The target was a T9SS type A sorting domain-containing protein from Hymenobacter.

Target sequence: MVSGSMSARTALATAAPTASGATKAQAELQLFPNPTTADRIELVLQTASEQPATIRLFDVTGRLMHQETVRLYSGSNQLHLVPAKTLPAGIYQLSVAEFGLSQKLVIK

Starting antibody Fv, with heavy (H:) and light (L:) chains each numbered sequentially: VH: QVQLQESGAEVMKPGASVKISCKATGYNITSFSIEWMKQRPGGGLEYIGEIFPAFGTGYYNEKFKGKATFTADTSSNTAYMQLSSLTSEDSAVYYCARWDANRQYWGQGTTLTVSS VL: DIELTQSPATLSVTPGDSVSLSCRASQSIGRDLHWYQQKSHEPPRLLIKYADFRLSGIPSRFSGSGSGTDFTLSINSVETEDFGMYFCGQSKELPMTFGGGTKLEIK

The predicted pose of the binder on its target:
Amino acid sequence: MVSGSMSARTALATAAPTASGATKAQAELQLFPNPTTADRIELVLQTASEQPATIRLFDVTGRLMHQETVRLYSGSNQLHLVPAKTLPAGIYQLSVAEFGLSQKLVIK
Amino acid sequence: QVQLQESGAEVMKPGASVKISCKATGYNITSFSIEWMKQRPGGGLEYIGEIFPAFGTGYYNEKFKGKATFTADTSSNTAYMQLSSLTSEDSAVYYCARWDANRQYWGQGTTLTVSS
Amino acid sequence: DIELTQSPATLSVTPGDSVSLSCRASQSIGRDLHWYQQKSHEPPRLLIKYADFRLSGIPSRFSGSGSGTDFTLSINSVETEDFGMYFCGQSKELPMTFGGGTKLEIK
């Protein structure tokens, strides 16, 4: 059971970052803890603008294990993922489709 | 500024294999997926799949499993797609592309002609 | 796979006309529908994502609407630079799929 995961999306409306010359990728993804446990899949998405995002989680064979669409706010968004099935220990790929972001997730 | 530069046009015989490259500049591909699309003459777009370069693995549209293989070389900041066992049905323009929050970046396209 | 059906196949119009292009999905895709423009010898250009979110740099005469299965791209007062192919694409389910396109051509 995930304890202490607070999805208080206190992401406040903030001005978008200054345009093109300042940022080559306008969004950043951080996974922590990583490695983690199957009940504590946490991520922080930073973005310049409010928009939907589709988060996908794949196993090492490319099988889709979880997908959800979330609403992001400008600034920092803290998210907790709860896949319908508890994920076995292993290595997974997490992607944010509309942002092109992908990162390795390790579940112990 | 982000750019995707694909390798040049290819003319191949049936049965051969070809490897199309997609070199990224302006960002590091390691943490970003790269999508591959096919477009035959007359306009229809098909999604082949995408590679996750940090792992060198990807998602493949079932239609293209066994046809397409994705790889990436993060040290050269380049993604690759190999097409095997070529037939005339593989004649098309192939694009690599990358989503960003505010736009989508596309390579210029690689024209593949497969003829006997 | 989710099929996208675009209509009409061709629209012949005069600059200044307002037009609507239709895209229908074989099942509900929520708002995960995107519109692309493609001019001769160029890669596609994303105009609108998530049914109605116009990207920066896209002229305001382009707008999108719809949800579920029925989607519309509207061009208010077509300009000569707007002629070309228009595709819809969906990202709700993998594999992503595209419509067959609508050709917007000068009458």

All structures and effects on binding were predicted by computer, and none was measured.

## Round 1: H:D100Y

With H:D100Y in place, the target was predicted to be held far more weakly than by the starting design, which remained the baseline. H:Asp100, in CDR-H3, had only grazed target Gln26, Glu98 and Phe99. With tyrosine there, the model could not settle on a binding pose. The site may lack room for a large ring, although the sparse original contacts did not explain so large a loss.

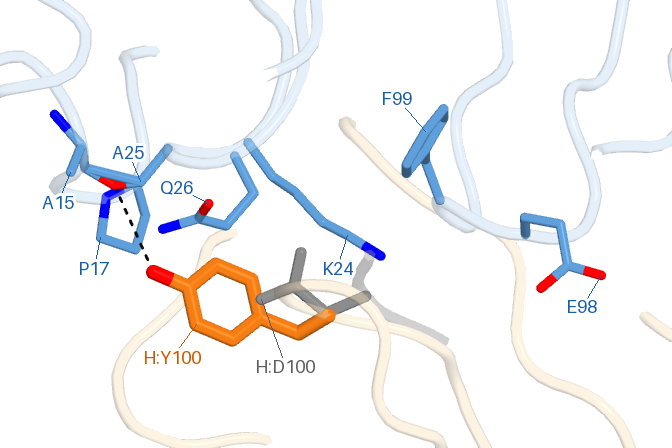
H:D100Y near target Gln26, Glu98 and Phe99, with the old side chain gray, the new one orange and target residues blue. In every panel, a dashed line is a polar contact in that particular model; the text goes by what most predictions agree on, which may be fewer bonds.

## Round 2: H:F52I

The model suggested that H:F52I left affinity far lower than the baseline's. H:Phe52, in CDR-H2, had rested against target Phe58 and Gln93, whereas the isoleucine variant could not be placed reliably. Isoleucine is hydrophobic but branched, so this patch probably called for a flat aromatic face. The edit was dropped.

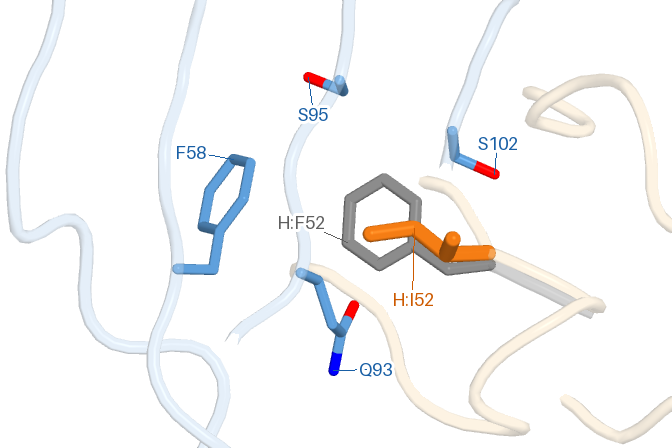
H:F52I laid onto the earlier pose, with target Phe58, Gln93, Ser95 and Ser102.

## Round 3: L:F53W

Put simply, L:F53W was predicted to make the binder stick more tightly. In CDR-L2, L:Phe53 had hardly reached target Glu50. Tryptophan lay against target Glu50, Gln51 and Pro52, and the pose shifted. Its larger ring system likely covered surface beyond the reach of phenylalanine. This design became the baseline.

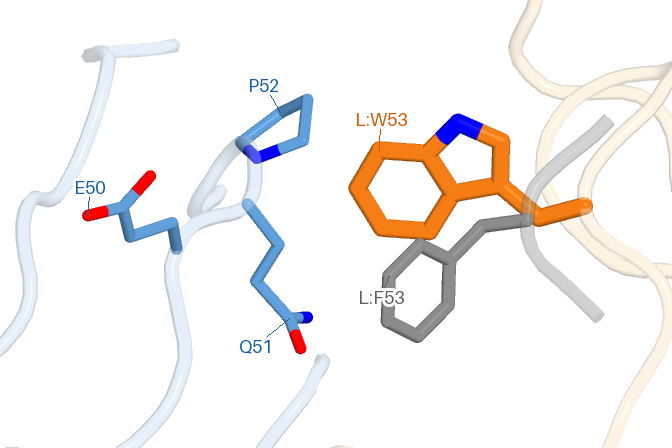
L:F53W beside target Glu50, Gln51 and Pro52.

## Round 4: H:S33A/H:F55I/H:D100N

With H:S33A/H:F55I/H:D100N, the binder was expected to hold the target far more weakly. In the baseline, H:Ser33 of CDR-H1 had shared a backbone hydrogen bond with target Gly100, H:Phe55 of CDR-H2 had packed against target Gln93 and Lys104, and H:Asp100 had brushed target Ala25, Glu98 and Phe99. The variant gave no dependable pose, and the loss could not be assigned to any single edit. None was kept.

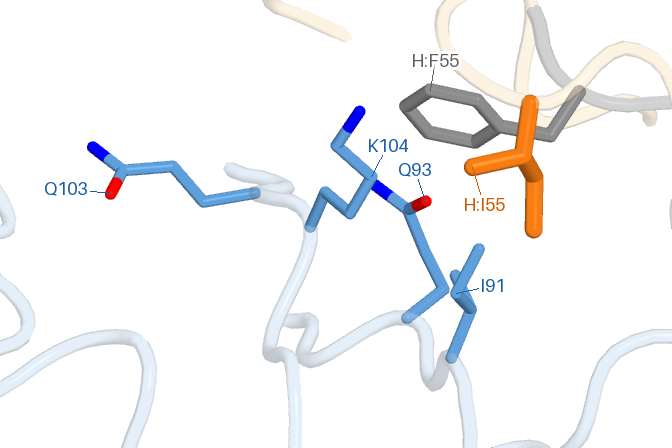
H:F55I with target Ile91, Gln93, Gln103 and Lys104.

## Round 5: L:K92S

The model suggested that L:K92S lowered affinity for the target. This CDR-L3 position bonded to target Gln67 through its backbone, and serine preserved that bond. The pose moved, however. L:Tyr50 gained packing against target Ala53 and Thr69 and a hydrogen bond to the backbone of target Thr54, while H:Ser31 lost its backbone bond with target Ser102. These mixed changes did not clearly explain the decline. The baseline stood.

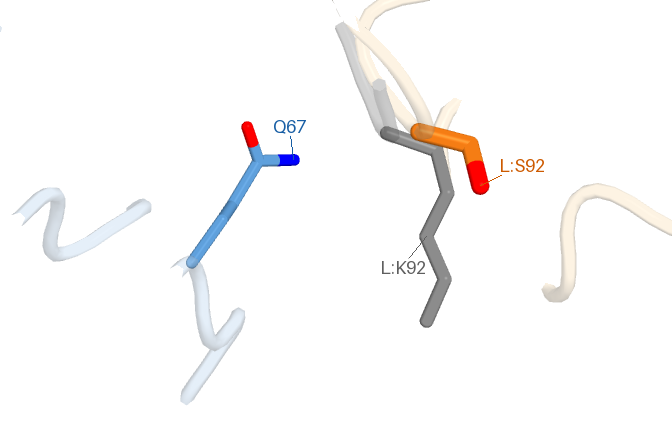
L:K92S and target Gln67, with the old binder laid onto the new pose.

## Round 6: H:Y59H

In short, H:Y59H made the modelled binder stick more tightly. Histidine kept the contact that tyrosine had made with target Phe58 from CDR-H2 and added a hydrogen bond to the backbone of target Gly62. Elsewhere, H:Ser33 gained a hydrogen bond to the backbone of target Gly100. The smaller ring seemed to place a polar nitrogen within reach of the target loop without giving up packing. The edit joined L:F53W in the baseline.

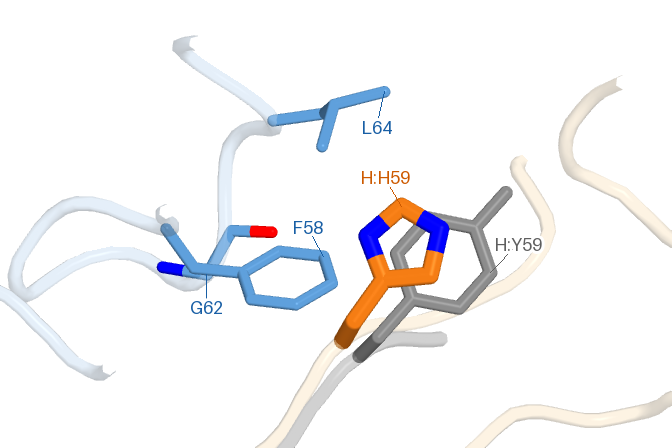
H:Y59H with target Phe58, Gly62 and Leu64.

## Round 7: H:S33K

With H:S33K, the predicted hold on the target was far weaker. Lysine retained the backbone-to-backbone bond with target Gly100 and packed against target Ala97 and Gly100, but the hydrogen bond from the serine side chain was gone. A long, charged residue was probably a poor substitute for a small hydroxyl so near the target backbone. Serine stayed.

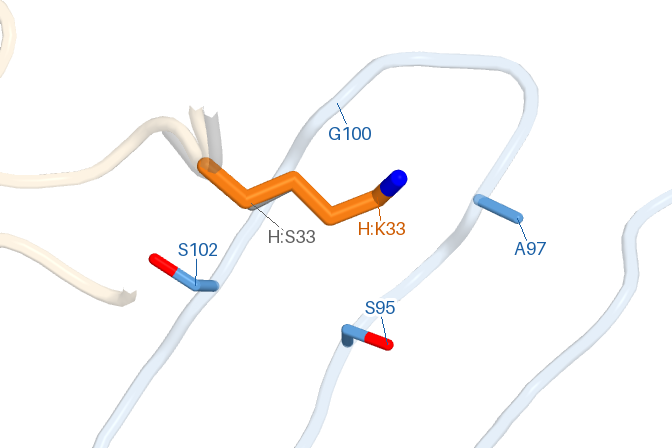
H:S33K with target Ser95, Ala97, Gly100 and Ser102.

## Round 8: L:K92S

The model suggested that L:K92S, now on the baseline carrying H:Y59H, left affinity lower than before. The backbone bond to target Gln67 again survived. H:Ser31 and L:Tyr50 gained hydrogen bonds to target Ser102 and Thr54 respectively, and L:Lys49 came against target Glu98, while H:Phe55 lost contact with target Val60. The contacts offered no clear reason for the result, and the edit was set aside.

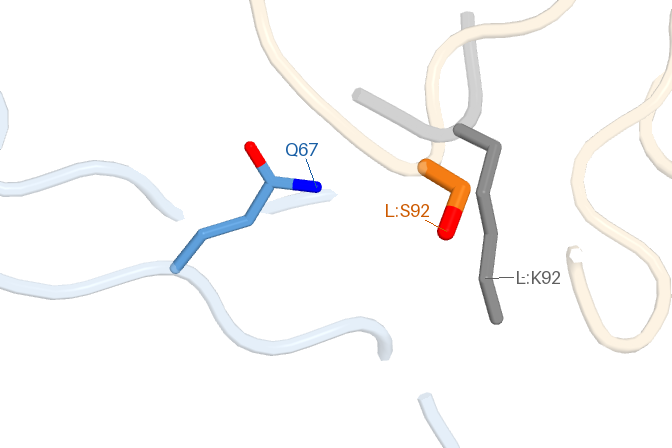
L:K92S beside target Gln67.

## Round 9: H:F55W/H:W99E/L:K92S

Put simply, H:F55W/H:W99E/L:K92S was computed to make the binder stick more tightly, and all three edits entered the baseline. H:Phe55 had touched target Asp59, Val60, Ile91, Tyr92, Gln93 and Lys104, whereas tryptophan settled on target Gln93 and Ser102. In CDR-H3, H:Trp99 had packed against target Glu98 and shared a backbone bond with target Gly100. Glutamate lost that bond and lay against target Ala97 and Glu98. L:Ser92 kept the backbone bond to target Gln67.

The pose shifted as well. L:Lys49 formed a salt bridge with target Glu98, L:Asp32 hydrogen-bonded to target Thr69, and H:Phe32 traded target Leu101 for Phe99. H:Ser31 and H:Ser33 lost their backbone bonds with target Ser102 and Gly100. The gain may have come from this reseating as a whole, but the round did not separate the edits' contributions.

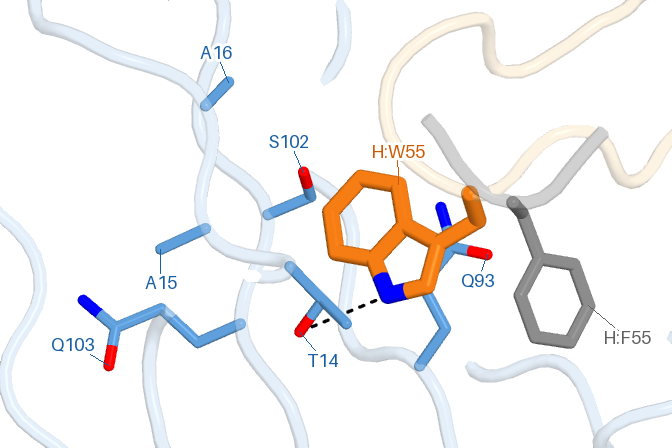
H:F55W with target Gln93, Ser102 and Gln103, the old binder laid onto the new pose.

## Round 10: H:A101N

With H:A101N in place, the target was expected to be held far more weakly. Like alanine, asparagine at this CDR-H3 position shared a backbone bond with target Glu98 and touched target Phe99, and it added hydrogen bonds to target Ser49 and Gln51. The pose shifted and H:Phe52 reached target Ser95, but H:Glu99, L:Asp32 and L:Tyr50 lost interactions with target Ala97, Thr69 and Ala53 respectively. Fitting the larger side chain apparently cost more than its new bonds returned, and alanine was retained.

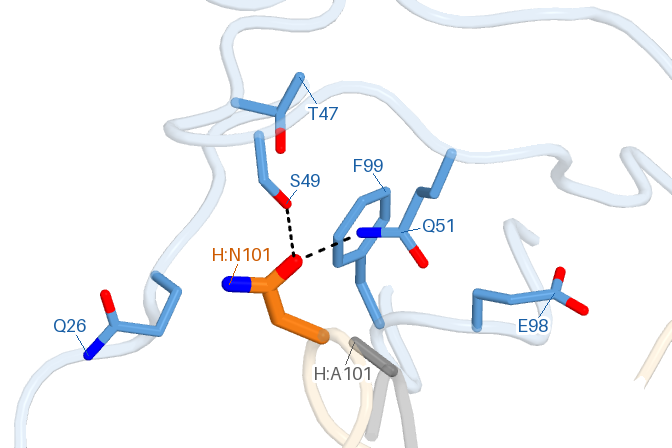
H:A101N with target Ser49, Gln51, Glu98 and Phe99.

## Round 11: L:E93D

The model suggested that L:E93D left affinity about where it was. L:Glu93, in CDR-L3, had skimmed target Gln67, and aspartate made similarly faint contact with target Leu64 and Gln67. Shortening a peripheral side chain while keeping its charge presumably changed little. The baseline kept glutamate.

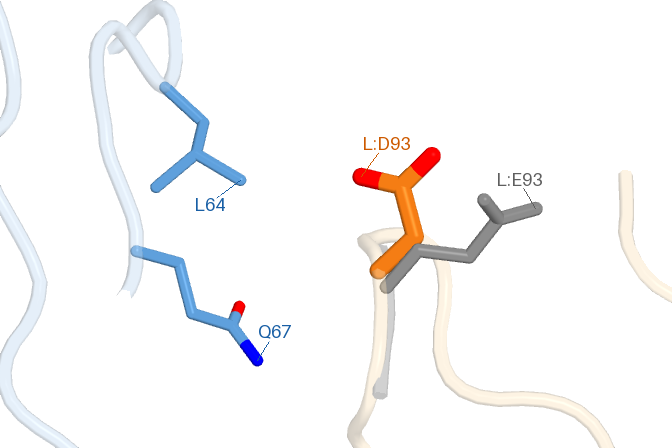
L:E93D beside target Leu64 and Gln67.

## Round 12: H:D100R

In plain terms, H:D100R was predicted to make the binder stick far less tightly, and it was discarded. H:Asp100 had made only glancing contact with target Glu98, yet the arginine variant had no credible pose. As with tyrosine, bulk may have been the problem, or aspartate may have helped to shape CDR-H3.

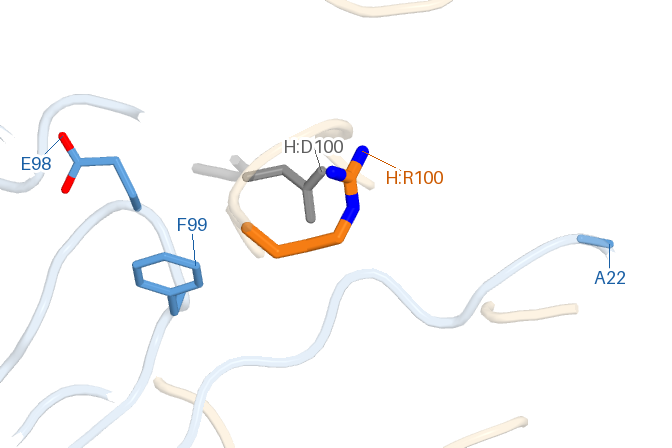
H:D100R with target Ala22, Glu98 and Phe99.

## Round 13: H:F32L/H:G58A/L:L94A

With H:F32L/H:G58A/L:L94A, the computed hold on the target was far weaker. H:Phe32 of CDR-H1 had lain against target Phe99 and Gly100, H:Gly58 of CDR-H2 had grazed target Thr61 and Gly62, and L:Leu94 of CDR-L3 had covered target Arg56, Phe58 and Leu64. No trustworthy pose emerged for the variant. Trimming the hydrophobic side chains or replacing the flexible glycine could each have contributed. The baseline was unchanged.

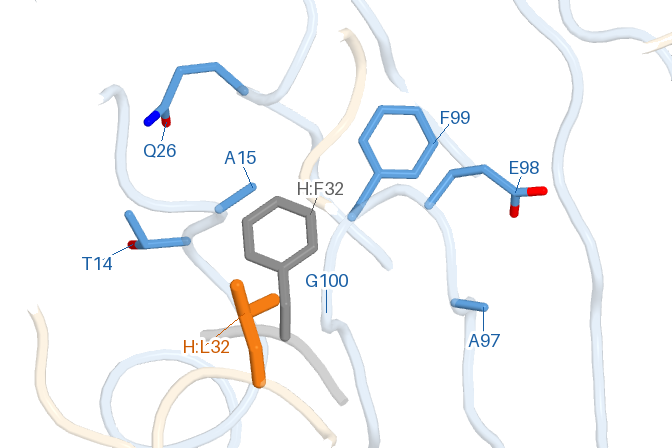
H:F32L with target Ala97, Glu98, Phe99 and Gly100.

## Round 14: H:W55F

The model suggested that the reversion H:W55F left affinity far lower. Phenylalanine packed against target Ile91, Gln93 and Lys104 in place of Gln93 and Ser102, and much of the round 9 rearrangement came undone. The backbone bonds of H:Ser31 and H:Ser33 returned, H:Phe32 moved from target Phe99 back to Leu101, and the L:Lys49 salt bridge and L:Asp32 hydrogen bond disappeared. Tryptophan therefore appeared to sustain the newer pose, at least alongside H:Glu99 and L:Ser92, and it stayed.

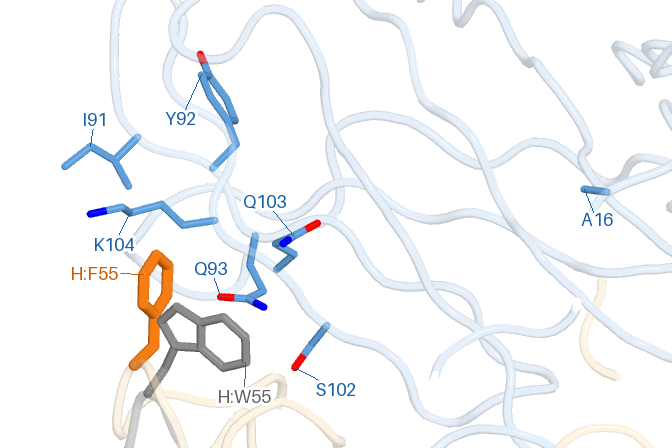
H:W55F with target Ile91, Gln93, Ser102 and Lys104.

## Round 15: H:F52I

Put simply, H:F52I on the current baseline was predicted to make the binder stick far less tightly. Isoleucine still reached target Gln93 but lost the contact phenylalanine had made with target Phe58. This supported the inference from round 2 that aromatic packing mattered here, and the edit was rejected.

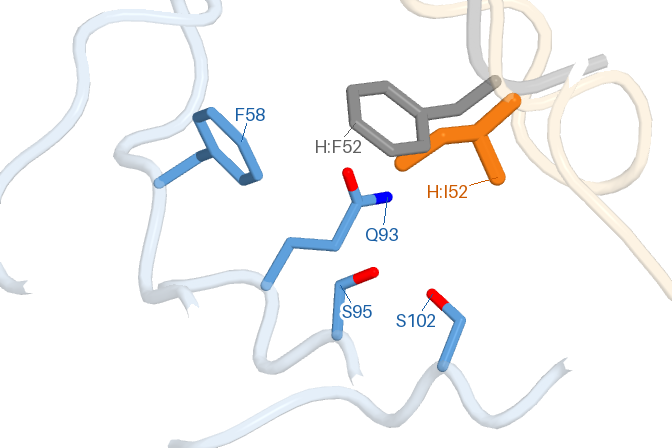
H:F52I with target Phe58, Gln93, Ser95 and Ser102.

## What the predictions favored

The best design came from round 9 and carried H:F55W/H:Y59H/H:W99E/L:F53W/L:K92S. Its interface was modelled with confidence, and its predicted binding was far better than that of the starting design.

Final sequence: VH: QVQLQESGAEVMKPGASVKISCKATGYNITSFSIEWMKQRPGGGLEYIGEIFPAWGTGHYNEKFKGKATFTADTSSNTAYMQLSSLTSEDSAVYYCAREDANRQYWGQGTTLTVSS VL: DIELTQSPATLSVTPGDSVSLSCRASQSIGRDLHWYQQKSHEPPRLLIKYADWRLSGIPSRFSGSGSGTDFTLSINSVETEDFGMYFCGQSSELPMTFGGGTKLEIK

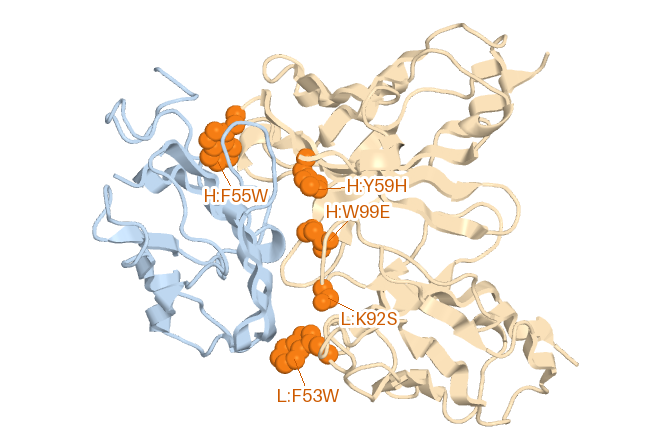
The whole final complex, with the target pale blue, the binder pale orange and side chains that differ from the start as orange spheres.

The predictions favored aromatic rings against the target's strands: H:Phe52 on target Phe58 and Gln93, H:Trp55 on target Gln93 and Ser102, and L:Trp53 across target Glu50 to Pro52. Beside target Phe58 they preferred H:His59, a ring that could also bond to the backbone of target Gly62. H:Phe32 and L:Leu94 supplied further hydrophobic packing, although neither was tested alone.

Target Glu98 was a polar hub, taking a salt bridge from framework residue L:Lys49, a hydrogen bond from L:Tyr50 and a backbone bond from H:Ala101. L:Tyr50 also bonded to target Thr54, L:Asp32 to target Thr69, and the CDR-L3 backbone to target Arg56 and Gln67. H:Glu99 and L:Ser92 were favored only as part of a set with H:Trp55. The former was never isolated, and the latter lowered predicted affinity on its own.

The predictions argued against swapping H:Phe52 for isoleucine, shrinking H:Trp55 back to phenylalanine, or enlarging H:Ser33, H:Asp100 or H:Ala101. Near target Ala97 to Gly100, they favored keeping those three side chains compact, even when a larger one offered extra packing or hydrogen bonds.